Designing a minibinder for an MXAN-0049 immunity domain protein

The target is the Immunity MXAN-0049 protein domain-containing protein from Rhodobacterales.

Target sequence: MVHVFDMQPGKVQIPVETPERNERFMNPARGEEGVRAVSAWRDGARRSVPEELPKVLVADKPRKTWPDAFTGWHGILVVSGRARDVIERFDPGLHQFFEVPLRTKRGVEIEGPWFIVNVTVRQSSIVVEKSRVLANDDFPDTLCSFWVNSTTKDVVVDTKRLFPDIHFWREARFEGSRLGSDASVAALKEAGVKFFPSYRATNLADVETK

Starting binder: RREYFKRMYREIYKIFYGEMEEEFKREKYKLKGAGDEKDLKIRRELLKKYKKKFLKYFKKYVKNR

Every structure and binding verdict here is computed rather than measured.

The first candidate changes R to Q at position 65, the binder's tail, where arginine makes no lasting target contact. Is it worse at binding than the starting design? No, it is predicted to be better, and becomes the parent, the design we build on and compare against. Q65 only grazes target P28 and G31, but binder K60 and N64 now rest on target P28 and A29, so the benefit may be indirect.

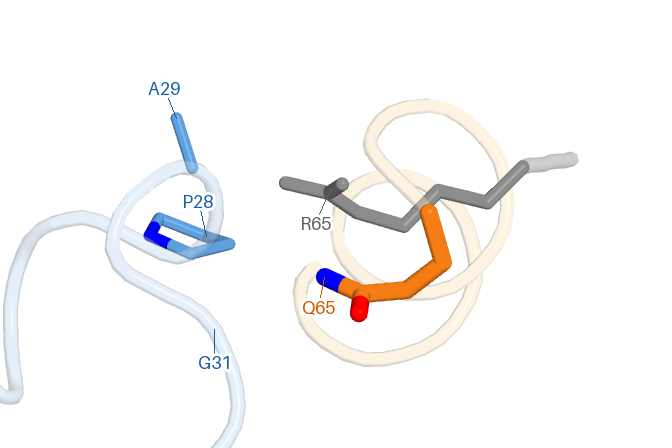
R to Q at position 65, with the old side chain gray, the new one orange, and target P28, A29 and G31 blue. These views use one predicted model apiece and draw its polar contacts as dashes; some don't hold up in repeat predictions, and the text doesn't count them.

After N to S at position 64, which rests on target A29, and Q to H at position 65, which grazes P28 and G31, is binding more or less avid? Apparently neither; predicted binding is unchanged, and the parent stays. Both new residues touch target A29, and H65 hydrogen-bonds to its backbone, with no evident net benefit.

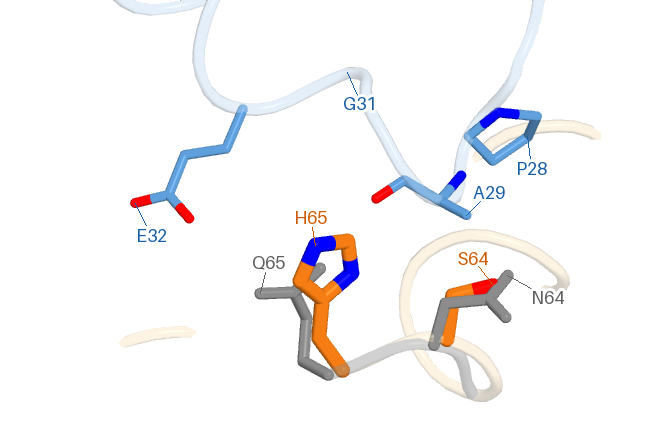
N to S at position 64 and Q to H at position 65, near target P28 and A29.

In the binder's first helix, Y29 brushes target P9. True or false: Y to W at position 29 strengthens binding. False; modelled binding is essentially unchanged, so we keep tyrosine. The larger ring lies more fully against the proline, but that contact seems to add little.

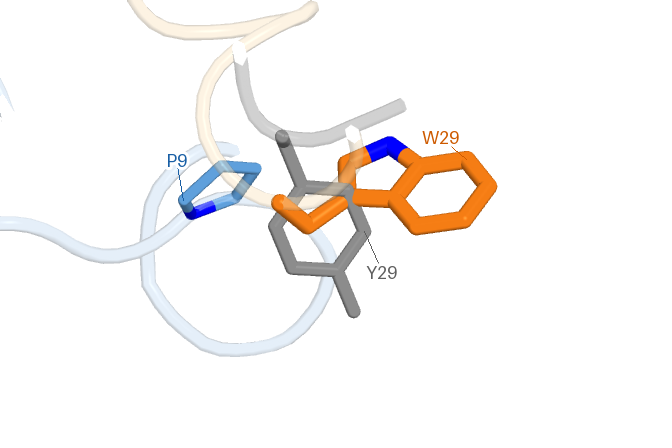
Y to W at position 29, beside target P9.

Now take Y to E at position 13, K to F at position 28 and Y to F at position 57. Binder Y13 lies against target N136, D138, F139 and L143, hydrogen-bonding to the first two. Binder K28 touches target V148, while Y57, in the second helix, meets target F25 and P28 and bonds to the F25 backbone. Is binding enhanced? No, it is predicted to be greatly diminished, and the binder cannot be placed reliably. A carboxylate beside target D138 could be repelled, though the three mutations cannot be judged separately.

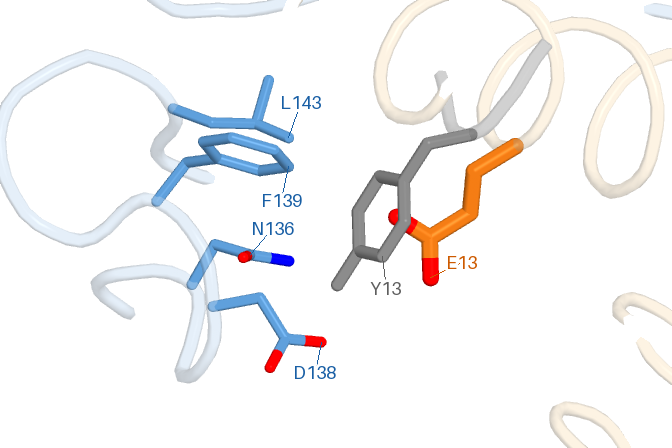
Y to E at position 13, overlaid on the parent's pose, with target N136, D138, F139 and L143.

The next candidate has Y to N at position 13, in that same patch, E to Q at position 22 and N to V at position 64. Binder E22 pairs with target R42 and contacts H74 and G75; binder N64 rests on target A29. Is binding diminished? Yes, the prediction is weaker. N13 keeps target D138 and F139 but loses N136 and L143, Q22 shifts to target Q13, and V64 makes only glancing contact. Losing the ring, the salt bridge or both could account for this.

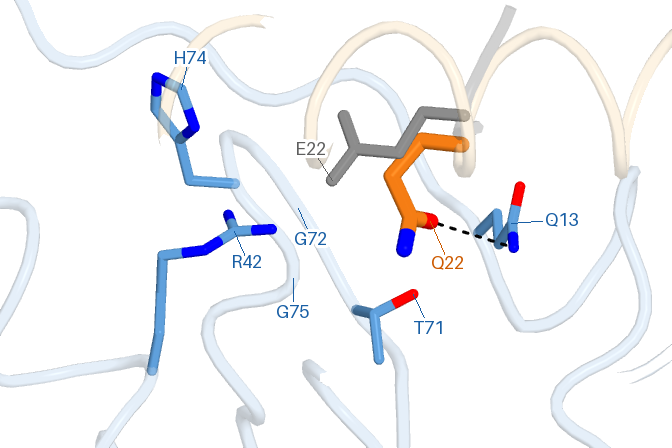
E to Q at position 22, with target Q13, R42, H74 and G75.

Consider R to I at position 7, R to V at position 43 and Y to L at position 57. Binder R7 forms a salt bridge with target E32, R43 touches target L134 and bonds to S145, and Y57 covers target F25 and P28. Is this candidate worse than the parent? Yes, it is predicted to be far worse, with no dependable bound arrangement. Disturbing separate patches at once may be more than the interface can absorb.

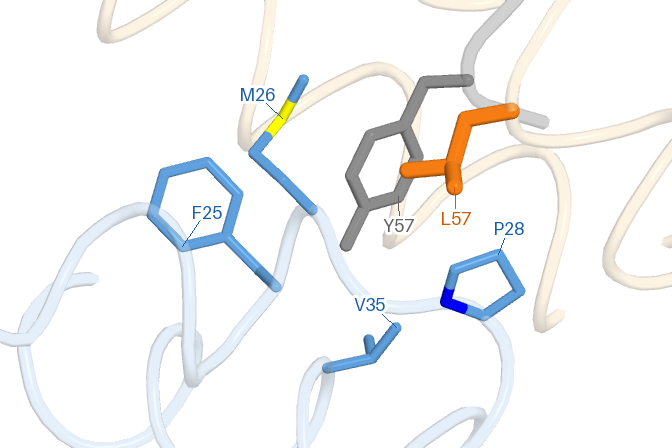
Y to L at position 57, with target F25, M26 and P28.

After R to K at position 43 alone, facing target L134 and S145, is binding more or less avid? Neither, according to the model, and arginine stays. Lysine keeps both contacts, probably because it also offers a long hydrocarbon stem ending in a hydrogen-bond donor.

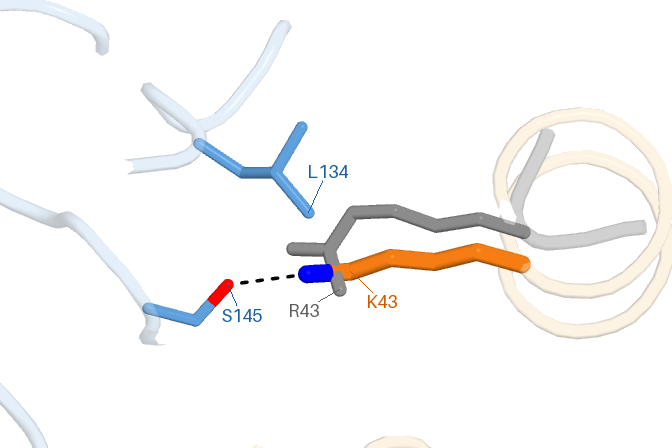
R to K at position 43, with target L134 and S145.

Binder E11 sits near another negative charge, target D43. True or false: E to N at position 11 strengthens binding. False; computed binding holds level, and the parent stands. Asparagine removes the like-charge pairing but only skims target V35 and S39. Perhaps the repulsion costs little to begin with.

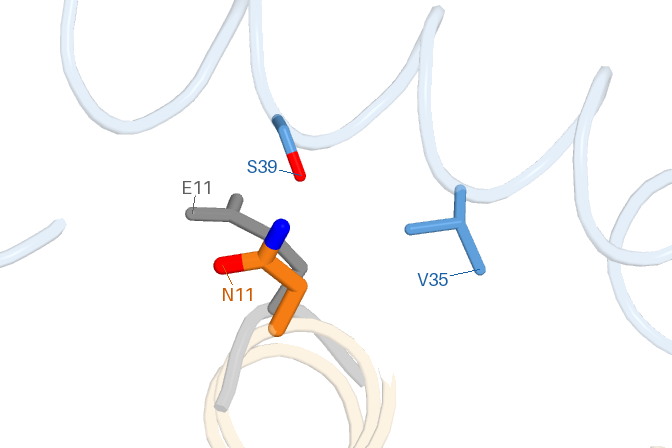
E to N at position 11, near target V35 and S39.

Next come Y to F at position 13, E to D at position 22 and Y to F at position 57. The tyrosines hydrogen-bond to target N136, D138 and the F25 backbone, and the glutamate pairs with target R42. Is binding enhanced? No, it is predicted to be essentially unaltered, so none is kept. F13 preserves the tyrosine's packing, D22 retains the salt bridge, and F57 lies on target M26, N27 and P28. The rings appear to matter more than their hydroxyls.

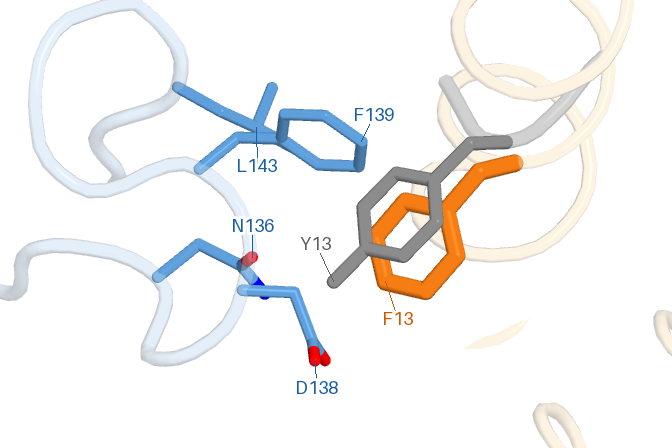
Y to F at position 13, against target N136, D138, F139 and L143.

Suppose we change R to P at position 7, Y to L at position 17 and Y to F at position 61. Binder R7 pairs with target E32, Y17 touches target N136 and L143 and bonds to S145, and Y61 lies on target G31 and E32, bonding to the latter's backbone. Is binding diminished? No, the prediction is level, and the parent remains. P7 loses contact, L17 hardly reaches the target, and F61 keeps only its packing. New links from binder R10 and K14 to target T142 and D43 may compensate.

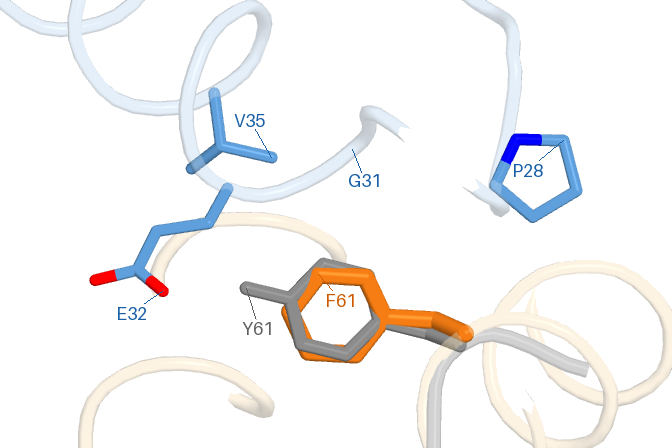
Y to F at position 61, with target G31 and E32.

Another candidate combines I to F at position 15, which nestles against target F25, V35 and V38, with Y to H at position 17, by target N136, L143 and S145. Is it worse than the parent? No, it is modelled as equivalent, and is not adopted. F15 meets target M26, V38 and H74, while H17 retains only L143. The patch around binder position 15 seems to accept different hydrophobic shapes.

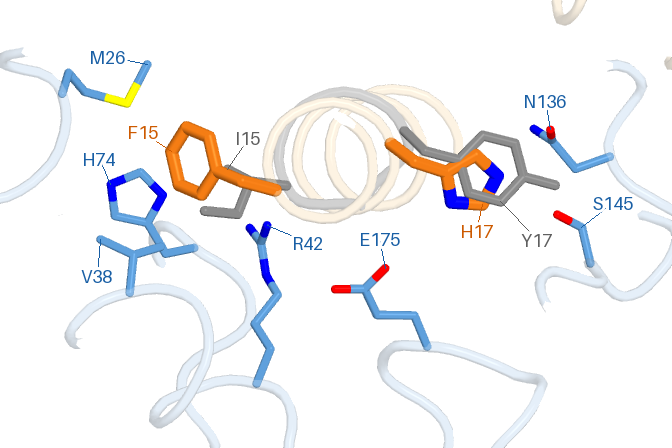
I to F at position 15 and Y to H at position 17, with target M26, V38, H74 and N136.

Now try Y to D at position 17, R to Y at position 26 and K to R at position 51. Binder Y17 has those same partners, R26 brushes target P9 and Q13, and K51 pairs with target D138. Is binding more or less avid? Apparently neither, by prediction, so the parent holds. D17 bonds to target N136, Y26 reaches target P15 and W73, and R51 keeps the salt bridge. Packing gained may offset packing lost.

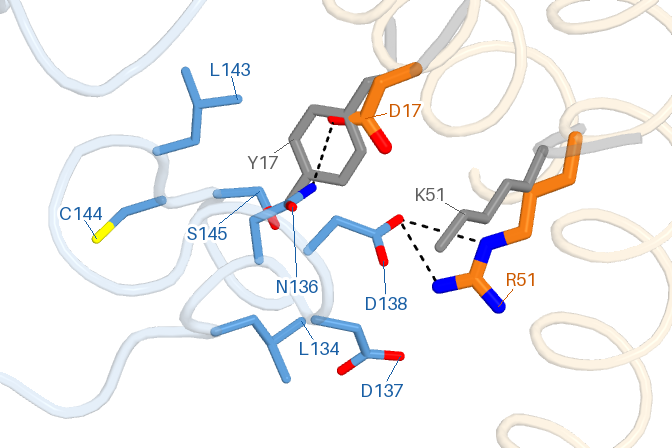
Y to D at position 17 and K to R at position 51, with target N136, D138 and L143.

Binder M8 lies on target E32 and V35, D36 pairs with target R132 and touches W147, and L47 grazes target D137. True or false: M to F at position 8, D to L at position 36 and L to Y at position 47 together strengthen binding. False; predicted binding weakens. F8 and L36 keep their packing partners, and Y47 bonds to target D138, but the bridge to target R132 disappears. That loss is a plausible cause, though it is not tested alone.

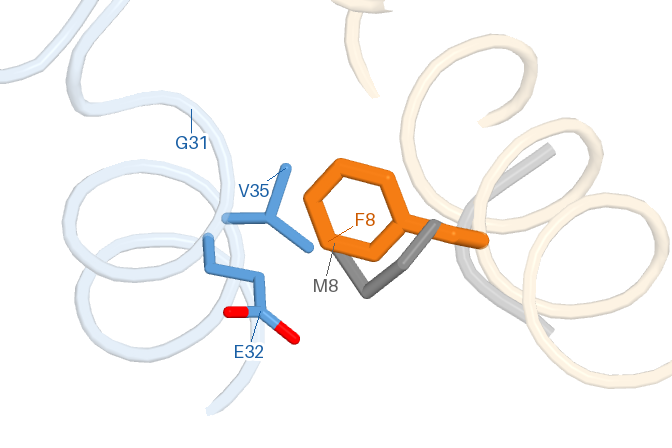
M to F at position 8, with target G31, E32 and V35.

Take R to N at position 7, the partner of target E32, with Y to S at position 13, whose ring spans target N136, D138, F139 and L143. Is binding enhanced? No, it is computed to be diminished. N7 loses contact, S13 keeps only a bond to target D138, and binder Y17 lets go of target L143 and S145. Since an earlier candidate tolerates losing R7, the missing ring is the likelier explanation.

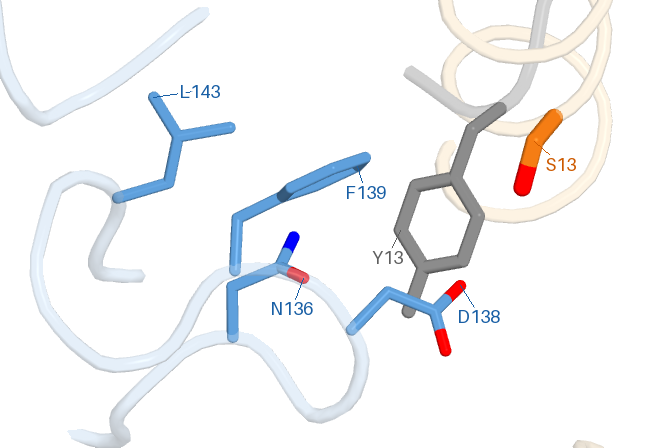
Y to S at position 13, with target N136, D138, F139 and L143.

Here we change G to S at position 35, a loop residue with no lasting target contact, and R to S at position 43, which meets target L134 and S145. Is binding diminished? No; it is predicted to be enhanced, and this becomes the parent. S43 still touches target L134 and now bonds to the V148 backbone, while binder R10 and E22 gain bonds to target T142 and Q13. S35 stays off the target but might restrain the loop. Neither mutation can claim the credit alone.

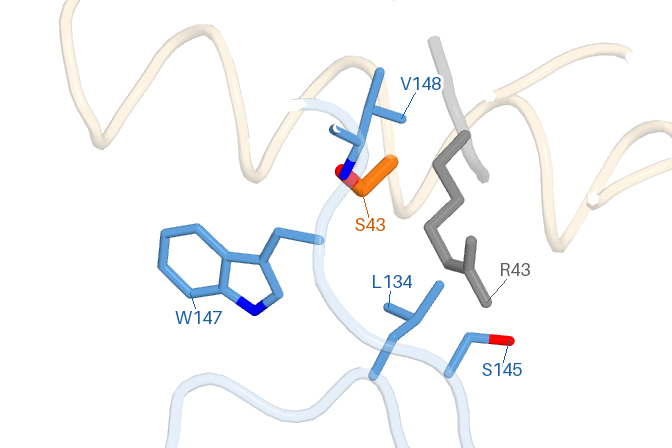
R to S at position 43, with target L134, S145 and V148.

On this parent, make R to E at position 10, D to L at position 39 and S to R at position 43. Binder R10 touches target F139, bonds to T142 and pairs with E175. Binder D39 touches target W147 and bonds to the V148 and N149 backbones, and S43 meets target L134 and V148. Is the candidate worse? No, it is predicted to be better, and all three mutations carry forward. E10 keeps only target F139, L39 leans on V148, and R43 recovers S145. Binder Y13 also regains target D138 and L143, lost in the previous step, and binder K28 bonds to the V148 backbone. Leucine against valine is a natural hydrophobic match, but its share is unknown.

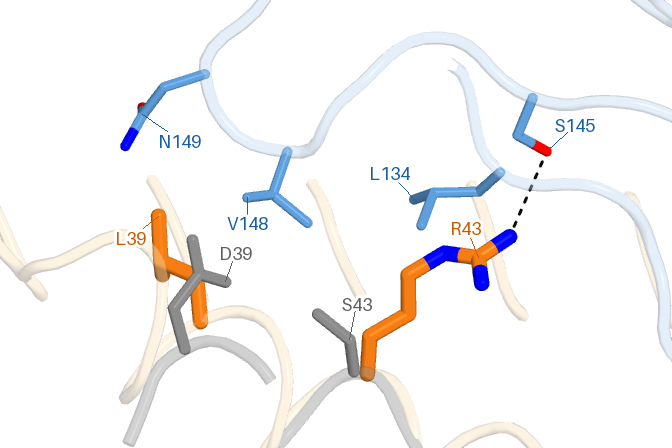
D to L at position 39 and S to R at position 43, with the old binder overlaid on the new pose, by target L134, S145, V148 and N149.

Binder K28 now hydrogen-bonds to target N149 and the V148 backbone. After K to Q at position 28, is binding more or less avid? Far less avid, the model predicts, so lysine stays. Q28 keeps the backbone bond but loses N149, while binder F24 leaves target V148 and binder D36 loses its bond to target W147. Lysine's reach or charge may organize this patch, though these shifts hardly explain so large a drop.

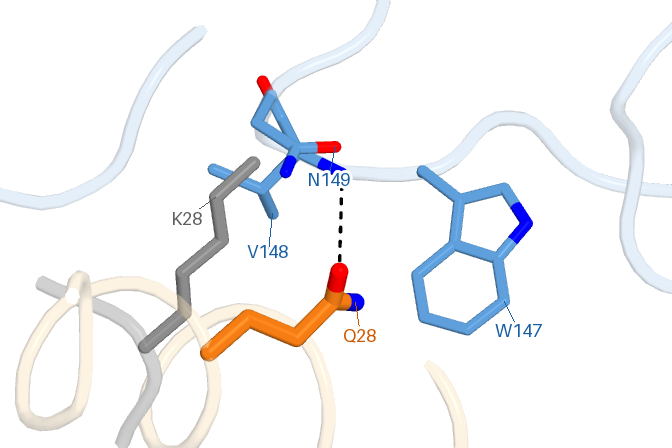
K to Q at position 28, with target W147, V148 and N149.

The best design overall therefore differs from the start by E10, S35, L39 and Q65. It is predicted to bind far better, with a confidently modelled interface.

Final binder: RREYFKRMYEEIYKIFYGEMEEEFKREKYKLKGASDEKLLKIRRELLKKYKKKFLKYFKKYVKNQ

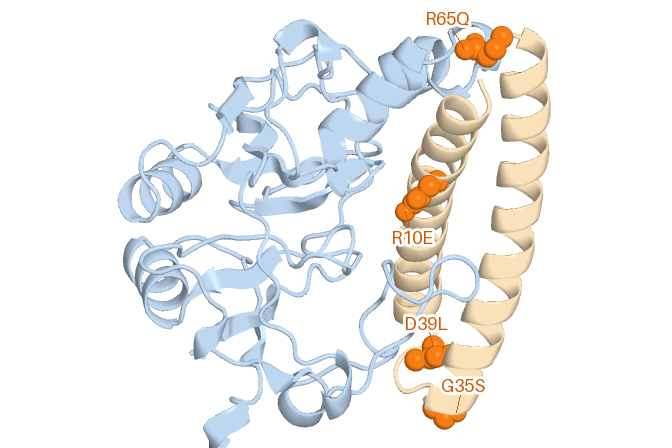
The final complex, with the target pale blue, the binder pale orange, and side chains that differ from the start as orange spheres.

What, then, does this target want? The predictions most clearly favor lysine at binder position 28, beside target V148 and N149, and an aromatic ring at binder position 13, against target N136, D138, F139 and L143. More tentatively, since the evidence comes from combined mutations, they favor an acid at binder position 36 for target R132, leucine at 39 for target V148, and a ring at 57 near target P28. At the tail, glutamine is preferred to arginine.

The predictions leave room elsewhere on the binder: position 15 takes isoleucine or phenylalanine, 17 tolerates varied side chains, and 43 accepts the hydrogen-bond donors arginine, lysine and serine in the settings tried. They argue against glutamine at 28, small polar or acidic residues at 13, and replacing positions 7, 43 and 57 together with aliphatic side chains.